Interviewer: Which surface of the target does this binder cover?

Designer: Two helices and the neighbouring strands of Plasmid stabilization system protein, where a hydrophobic patch is bordered by charged side chains. All the structures and binding effects we discuss come from computational prediction, not from laboratory measurement.

Interviewer: The target sequence is: MQVEWLKTALKNLDDEAAYISLENPAAAVAFVEALQISVKQLASFPALGREGRIAGTREWPLPDWPYLIPYRIRNGRLQVLRIFHTRRQPPLVW

The starting design, an 86-residue minibinder, is: MSKKEELKEVKKVFKAQDKKIKKYKGKPAKKIRKLLKKFFKKYNDPDALIAFNIAYTLVRIRLKASGSLTEAEVEKFFEKEAKFYQ

Modelled complex:
């Protein structure tokens, strides 16, 4: 399945990786790599994530990181909606 | 969203990333931006542009942490990311 990253998801990735890199650049690289591995898994097996808190979405917890990947299937594509930190209050709309 | 509209949105994110790299001083940053621009022109596809956006993030992290990054390292990042999204 083809992957589409929404503009906001790409911005989230950039902002969160930059934040992590202030403390540990190697950790920031590991974070980006973990995200990419998870997105590829979800593109192959989109039912792996749990039903999302927002209708029509699913959520995948990033292993070993306090982040969620909310996503959906649209037009035969896996749409990555956000890279969301689990300690934040989620928005009403992704 | 049409493929043309997707490409337009991804290009906006790419321009924002390029702006952030401009803030780093020195010849390595200038060379890296020139190389990234070359890859952007070579891979004119929304999926390839997503890979370039992620590679830009990785390059910026390395530049900030070390102050240096070789052209070979940048090429390796972009080739890896381009293959990932093929």
């Amino acid at each position: 399945m083809q992957v589409e990253w929404l503009k906001t998801a790409l911005k989230n990735l950039d902002d969160e990786a930059a934040y992590i890199s202030l403390e540990n650049p190697a950790a920031a690289v590991a974070f980006v790599e973990a995200l990419q591995i998870s997105v590829k898994q979800l593109a192959s097996f989109p039912a792996l994530g749990r039903e999302g808190r927002i209708a029509g979405t699913r959520e995948w917890p990033l292993p070993d990181w306090p982040y969620l990947i909310p996503y959906r299937i649209r037009n035969g594509r896996l749409q990555v909606l956000r890279i969301f930190h689990t300690r934040r209050q989620p928005p009403l709309v992704w | 969203m049409s493929k043309k509209e997707e490409l337009k949105e991804v290009k906006k994110v790419f321009k924002a990333q390029d702006k952030k790299i401009k803030k780093y001083k020195g010849k390595p940053a200038k060379k890296i931006r020139k190389l990234l621009k070359k890859f952007f022109k070579k891979y004119n596809d929304p999926d390839a542009l997503i890979a370039f956006n992620i590679a830009y993030t990785l390059v910026r992290i390395r530049l900030k942490a070390s102050g240096s990054l070789t052209e070979a390292e940048v090429e390796k990042f972009f080739e890896k990311e381009a293959k990932f999204y093929q």

Each round makes a replacement in the current lead, the best binder so far. True or false: K80A changes binding very little.

Designer: False; predicted binding deteriorates. Lys80, in the binder's fourth helix, forms a salt bridge with target Glu33. Alanine cannot supply that charge, which may explain the loss, though the variant's placement on the target is uncertain. We keep the starting design.

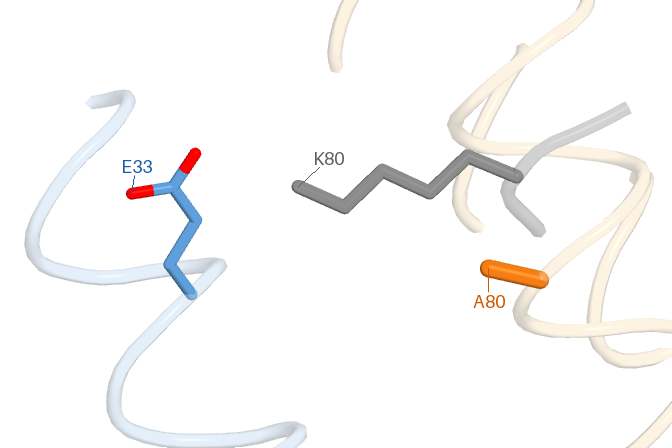
K80A beside target Glu33, with the old side chain gray, the new one orange and target residues blue. Throughout, dashed lines are the polar contacts of just the one model drawn; the text goes by what most predictions agree on, which may be fewer bonds.

Interviewer: Is K12E an upgrade or a downgrade?

Designer: A predicted upgrade. Lys12, in the binder's first helix, has no stable partner, whereas glutamate forms a salt bridge with target Lys7. Reversing the charge probably turns an unfavorable neighbour into an attractive one. Binder Glu6, Glu9 and Asp47 also gain contacts with target Glu4, Lys7 and Arg77, respectively. This becomes the current lead.

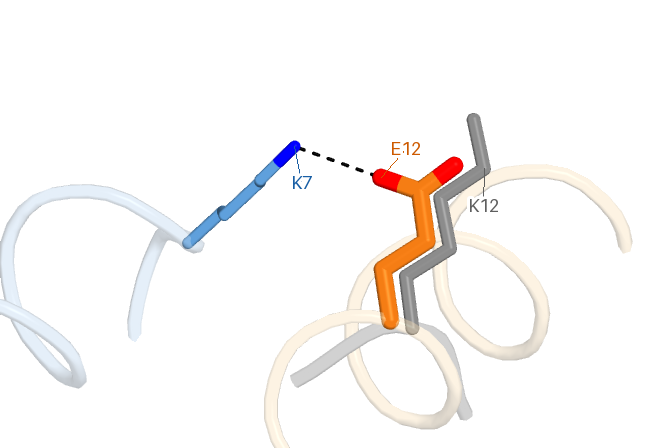
K12E with target Lys7.

Interviewer: Does E9D improve binding?

Designer: No, it is modelled as roughly neutral. Glu9, also in the binder's first helix, rests against target Lys7. The shorter aspartate keeps that contact and adds a salt bridge to it, without a clear benefit. Glutamate stays.

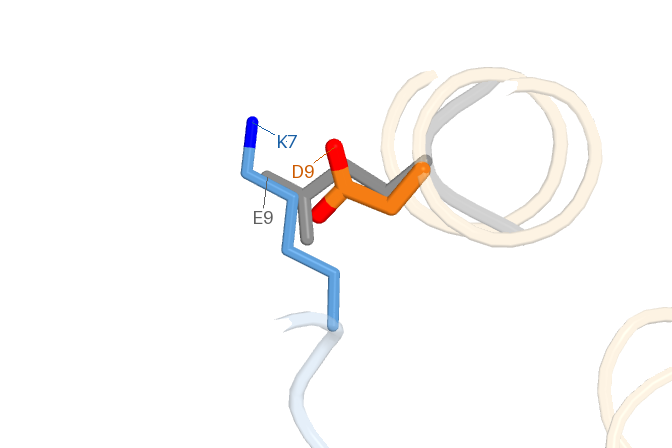
E9D with target Lys7.

Interviewer: Does A48I cost us anything?

Designer: No, it brings a large predicted gain. Neither side chain, here in the binder's third helix, makes lasting contact with the target. Binder Glu9 gains a hydrogen bond to the backbone of target Lys7, but that hardly explains so much. Perhaps isoleucine steadies the binder's own fold. A48I joins K12E in the current lead.

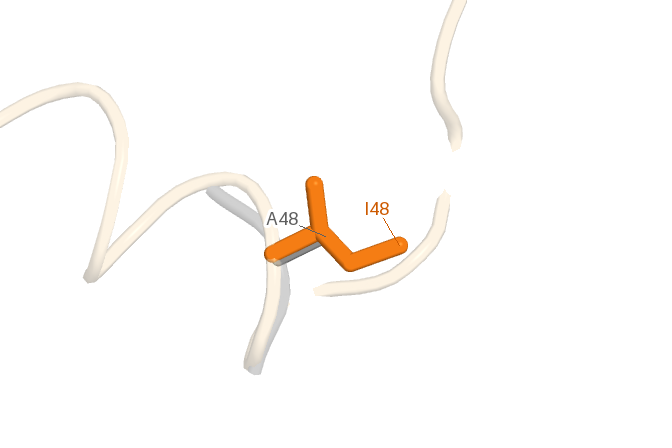
A48I, with no target residue near enough to draw.

Interviewer: Does Q17F render the binder less effective?

Designer: Yes, far less effective in the prediction. Gln17, in the binder's first helix, only grazes target Asp14 in the current lead, and the variant cannot be placed reliably. I suspect a bulky nonpolar ring is poorly suited beside that carboxylate.

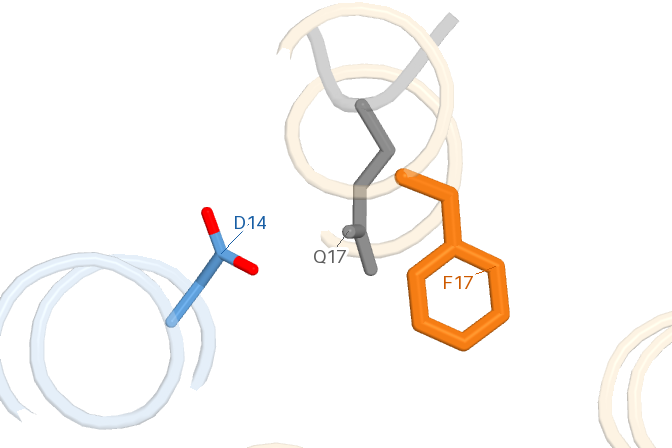
Q17F laid onto the earlier design's pose, with target Asp14.

Interviewer: What's N53Y likely to do to binding?

Designer: It is expected to diminish it sharply. Asn53, in the binder's third helix, just brushes target Leu10. Tyrosine packs against that leucine, but binder Glu9 and Glu12 lose contacts with target Lys7. The larger ring may win its local contact by displacing the first helix.

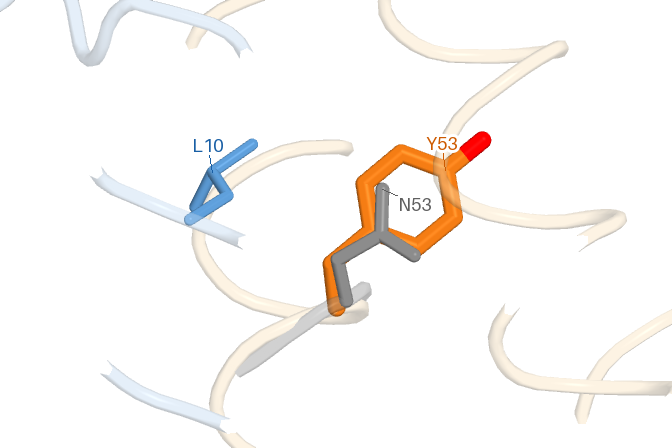
N53Y with target Leu10.

Interviewer: True or false: compared with the current lead, L58F changes little.

Designer: False; computed binding deteriorates badly. Leu58, in the binder's third helix, nestles against target Val29 and Val32. Phenylalanine also reaches target Glu33, and new packing appears nearby. However, binder Glu6 loses its salt bridge to target Arg77, and contacts with target Lys7 thin out. The extra bulk may shift how the binder sits.

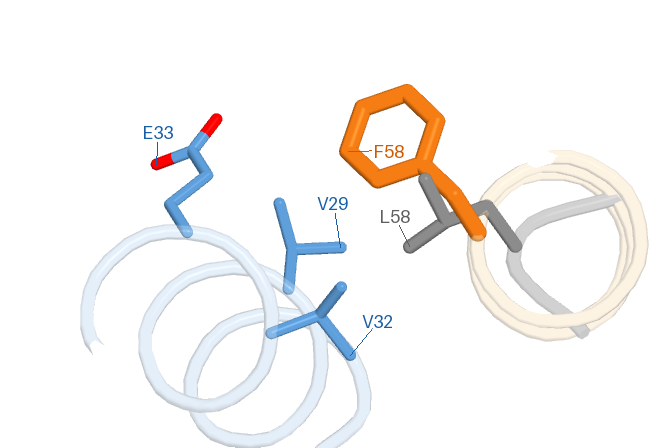
L58F with target Val29, Val32 and Glu33.

Interviewer: Is the E6L variant an upgrade or a downgrade?

Designer: A large predicted downgrade. Glu6, in the binder's first helix, pairs with target Arg77 and lies against target Glu4 despite their like charges. Leucine holds on to neither, and contacts with target Lys7 and Lys40 are lost elsewhere. A nonpolar side chain seems ill suited to these charged strands.

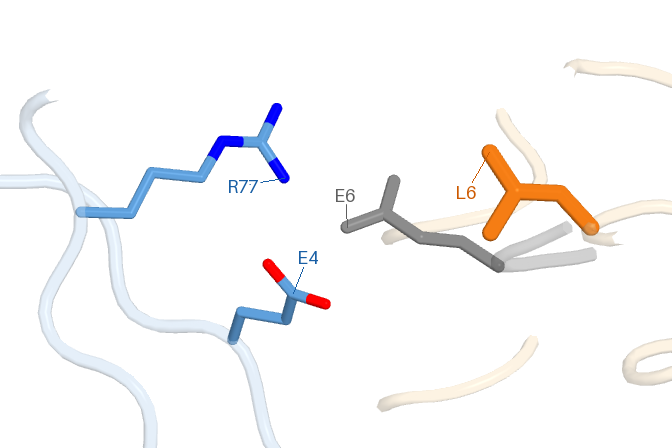
E6L with target Glu4 and Arg77.

Interviewer: Does Y24F improve binding?

Designer: No, it makes modelled binding worse. Position 24 lies in a binder loop, and neither ring engages the target steadily. Binder Glu12 stops packing against target Lys7, but the contacts don't reveal why removing the hydroxyl matters.

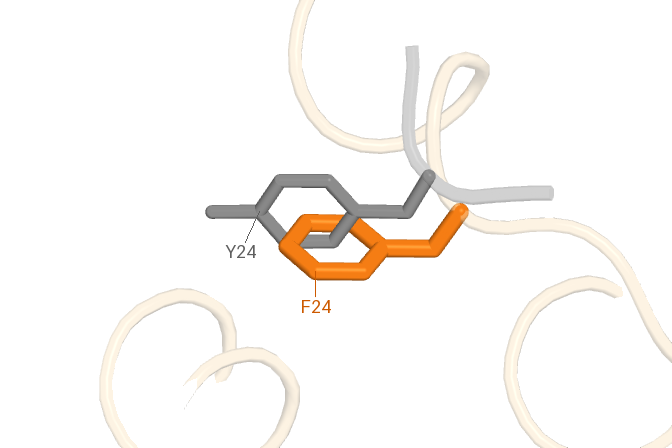
Y24F, with no target residue within drawing range.

Interviewer: Does I50T cost us any binding?

Designer: No, predicted binding gains greatly. Ile50, in the binder's third helix, touches target Trp5 and Leu10; the smaller, more polar threonine keeps only Trp5. Meanwhile binder Tyr85 gains packing against target Trp5 and Gln36, plus a hydrogen bond to the latter, although contacts with target Ala28 and Lys40 are lost elsewhere. Less bulk may let the fourth helix settle better. I50T is carried into the current lead.

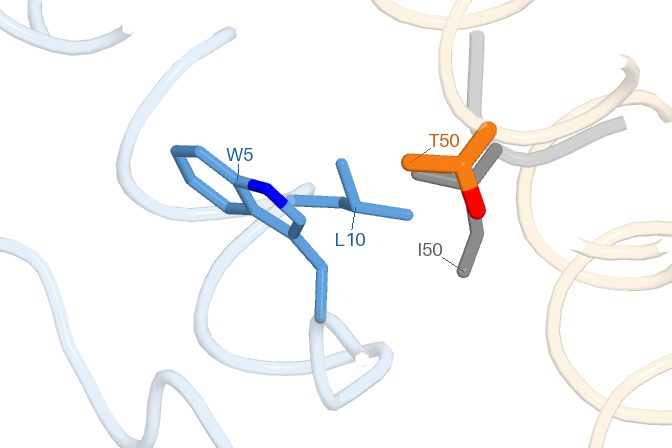
I50T with target Trp5 and Leu10.

Interviewer: Does T57I make the binder less effective?

Designer: Yes, according to the prediction. Thr57, in the binder's third helix, lies against target Leu13 and Asp14 and hydrogen bonds to the aspartate. Isoleucine preserves that packing but has no hydroxyl, so it probably covers the carboxylate without offering it a polar partner.

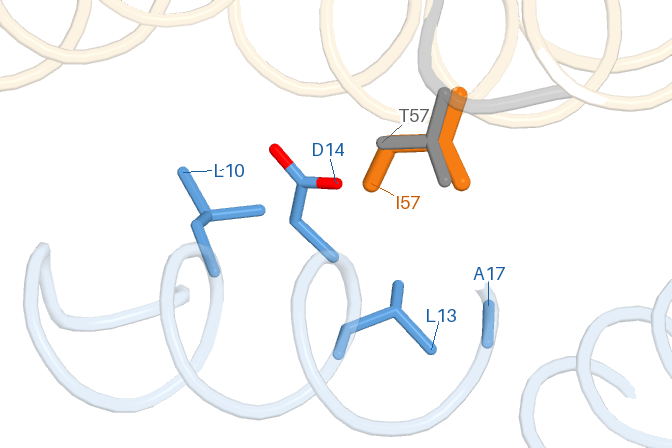
T57I with target Leu10, Leu13, Asp14 and Ala17.

Interviewer: What's F84K likely to do?

Designer: Likely very little; computed binding is about the same. Phe84, in the binder's fourth helix, covers target Gln36, Ile37 and Lys40, while lysine finds no regular partner. Binder Lys80 also loses its salt bridge. New packing by binder Thr50 on target Leu10, and binder Ile61 on target Ala28, may compensate. The current lead stands.

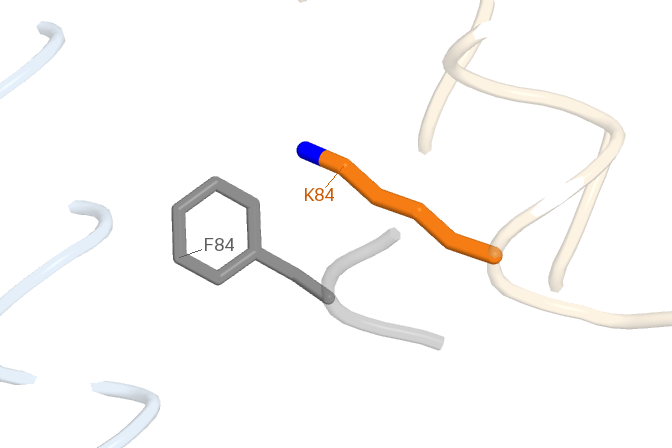
F84K, with the old binder laid onto the new pose and no target residue near enough to draw.

Interviewer: True or false: E9D, now on the lead carrying A48I and I50T, changes binding very little.

Designer: False; in this round predicted binding deteriorates. Aspartate again forms a salt bridge with target Lys7, but binder Glu9 now has a hydrogen bond to that residue's backbone, which the shorter side chain gives up. That bond was absent in the earlier comparison, which may explain the different outcomes.

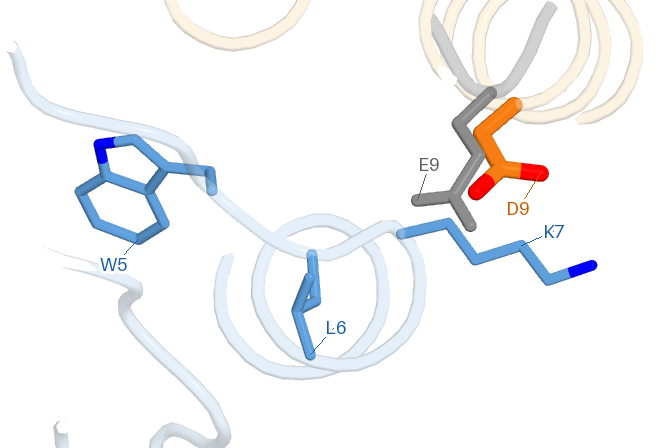
E9D with target Trp5, Leu6 and Lys7.

Interviewer: And Q17F on this lead: upgrade or downgrade?

Designer: Again a steep predicted downgrade. Binder Gln17 still makes only glancing contact with target Asp14, and the variant again has no dependable binding position. Even a light contact can apparently mark a place where a large ring is unwelcome.

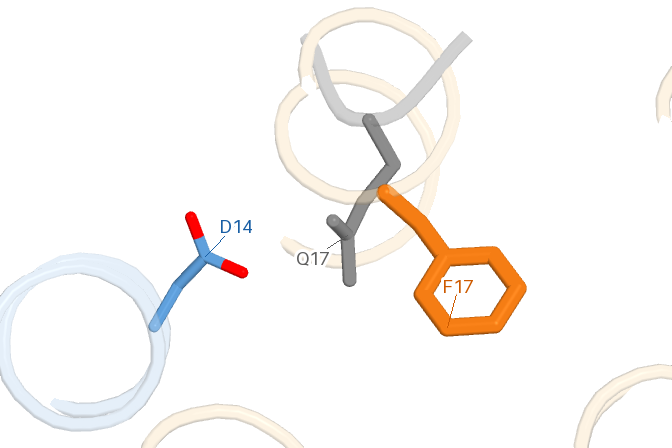
Q17F superimposed on the earlier design's pose, with target Asp14.

Interviewer: Does A16D improve binding?

Designer: No, it is computed to make binding worse. Ala16, in the binder's first helix, has no consistent target contact, and aspartate gains a salt bridge with target Lys11. But binder Met1, Phe84 and Tyr85 lose packing against target Glu4, Ile37 and Val3, respectively. Aspartate also tends to destabilize helices, which might outweigh the new pairing.

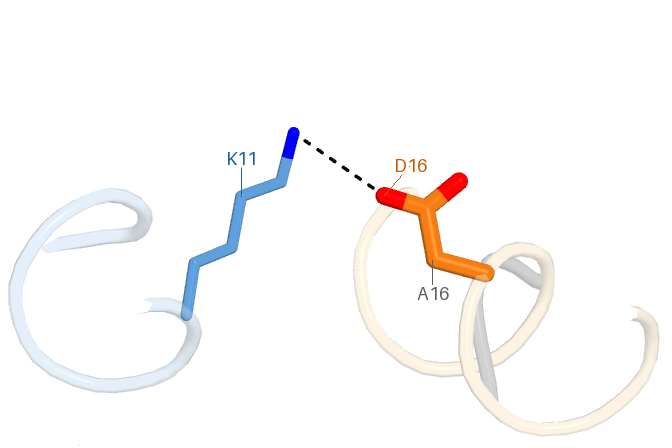
A16D with target Lys11.

Interviewer: Does E9K cost us anything?

Designer: Yes, a great deal of predicted binding is lost. Like binder Glu9, lysine leans on target Lys7, but it lacks the backbone hydrogen bond. It also puts positive charge beside positive charge, plausibly why it fares worse than aspartate.

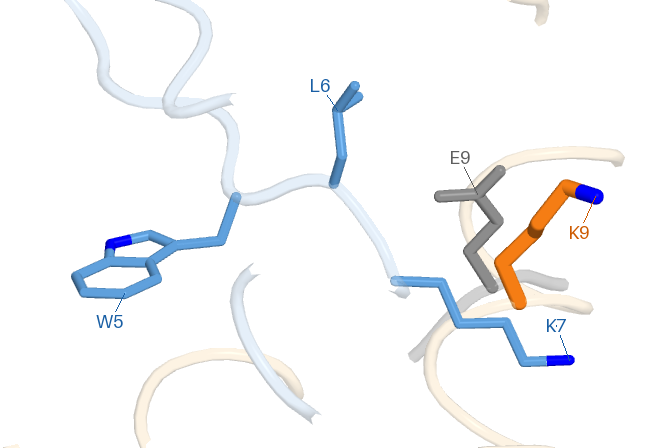
E9K with target Trp5, Leu6 and Lys7.

Interviewer: Does F84S render the binder less effective?

Designer: No, it is modelled as about equally effective. Serine gives up the ring's contacts with target Gln36, Ile37 and Lys40, and binder Lys80 and Glu81 lose their polar links. With lysine tolerated too, binder Phe84 seems to contribute less than its contacts suggest. It stays, since neither replacement improves on it.

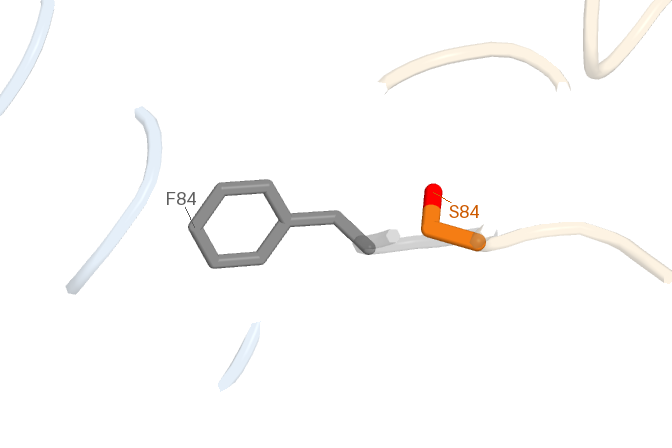
F84S, with the old binder laid onto the new pose and no target residue within drawing range.

Interviewer: What's E6K likely to do to binding?

Designer: Little or nothing is expected. Lysine keeps binder Glu6's packing against target Glu4, now an opposite charge, while facing a like charge in target Arg77. Either charge thus meets a favorable and an unfavorable neighbour, which may be why the reversal is tolerated where leucine, on an earlier lead, is not. We keep glutamate.

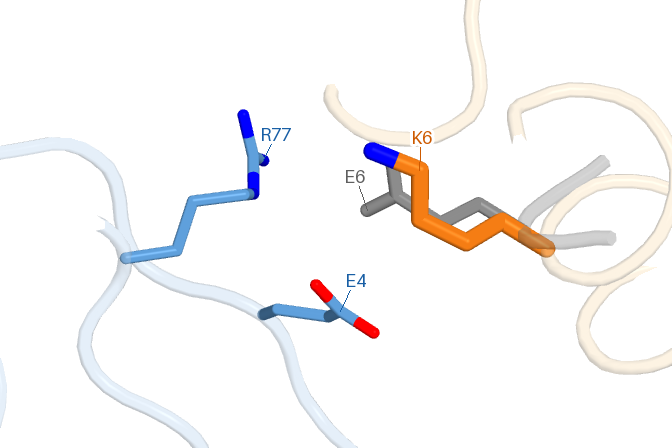
E6K with target Glu4 and Arg77.

Interviewer: True or false: E12Q changes binding very little.

Designer: False; predicted binding deteriorates. Glutamine touches and hydrogen bonds to target Lys7 but cannot reproduce binder Glu12's salt bridge, and binder Glu9 loses its hydrogen bond too. Since glutamate beats both lysine and glutamine here, the negative charge itself appears to matter.

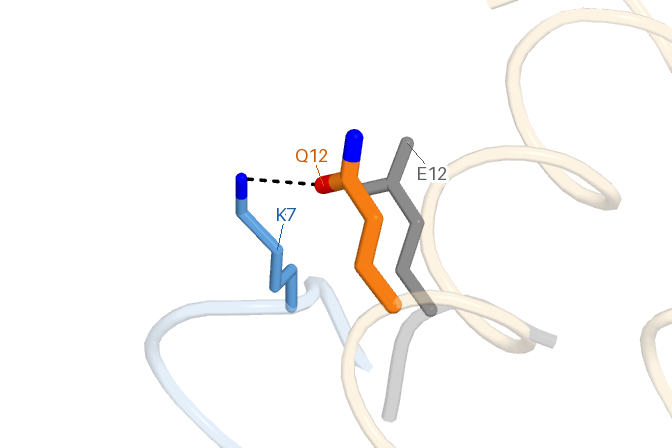
E12Q with target Lys7.

Interviewer: Which design comes out best overall?

Designer: The one carrying K12E, A48I and I50T, predicted to bind far better than the start, with a confidently modelled interface. Its sequence is: MSKKEELKEVKEVFKAQDKKIKKYKGKPAKKIRKLLKKFFKKYNDPDILTAFNIAYTLVRIRLKASGSLTEAEVEKFFEKEAKFYQ

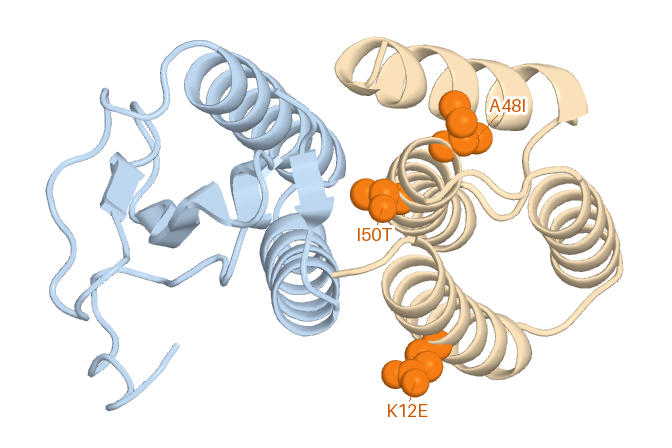
The whole final complex, with the target pale blue, the binder pale orange and side chains that differ from the start as orange spheres.

Interviewer: So what does this target want from a binder?

Designer: The predictions favor modest side chains along the binder's third helix. Binder Thr50 and Ile54 cover target Trp5, binder Leu58 meets target Val29 and Val32, and binder Ile61 and Ala65 reach target Pro25. Away from direct contact, binder position 48 does better with isoleucine than alanine.

Around that core, they favor matched polar partners: glutamates at binder positions 9 and 12 for target Lys7, and a hydroxyl at 57, alongside binder Lys20 and Arg60, for target Asp14. Binder Tyr85 links target Trp5 and Gln36. Binder position 6 accepts either glutamate or lysine, and 84 tolerates losing its ring. Lysine beats alanine at 80, although the replacements at 84 lose that salt bridge without a net penalty.

They disfavor aromatic rings at binder positions 17, 53 and 58, leucine at 6, lysine at 9, aspartate at 16, and removing the hydroxyl at 24 or 57. An added contact is not enough by itself, so judge each replacement by what happens across the whole modelled interface.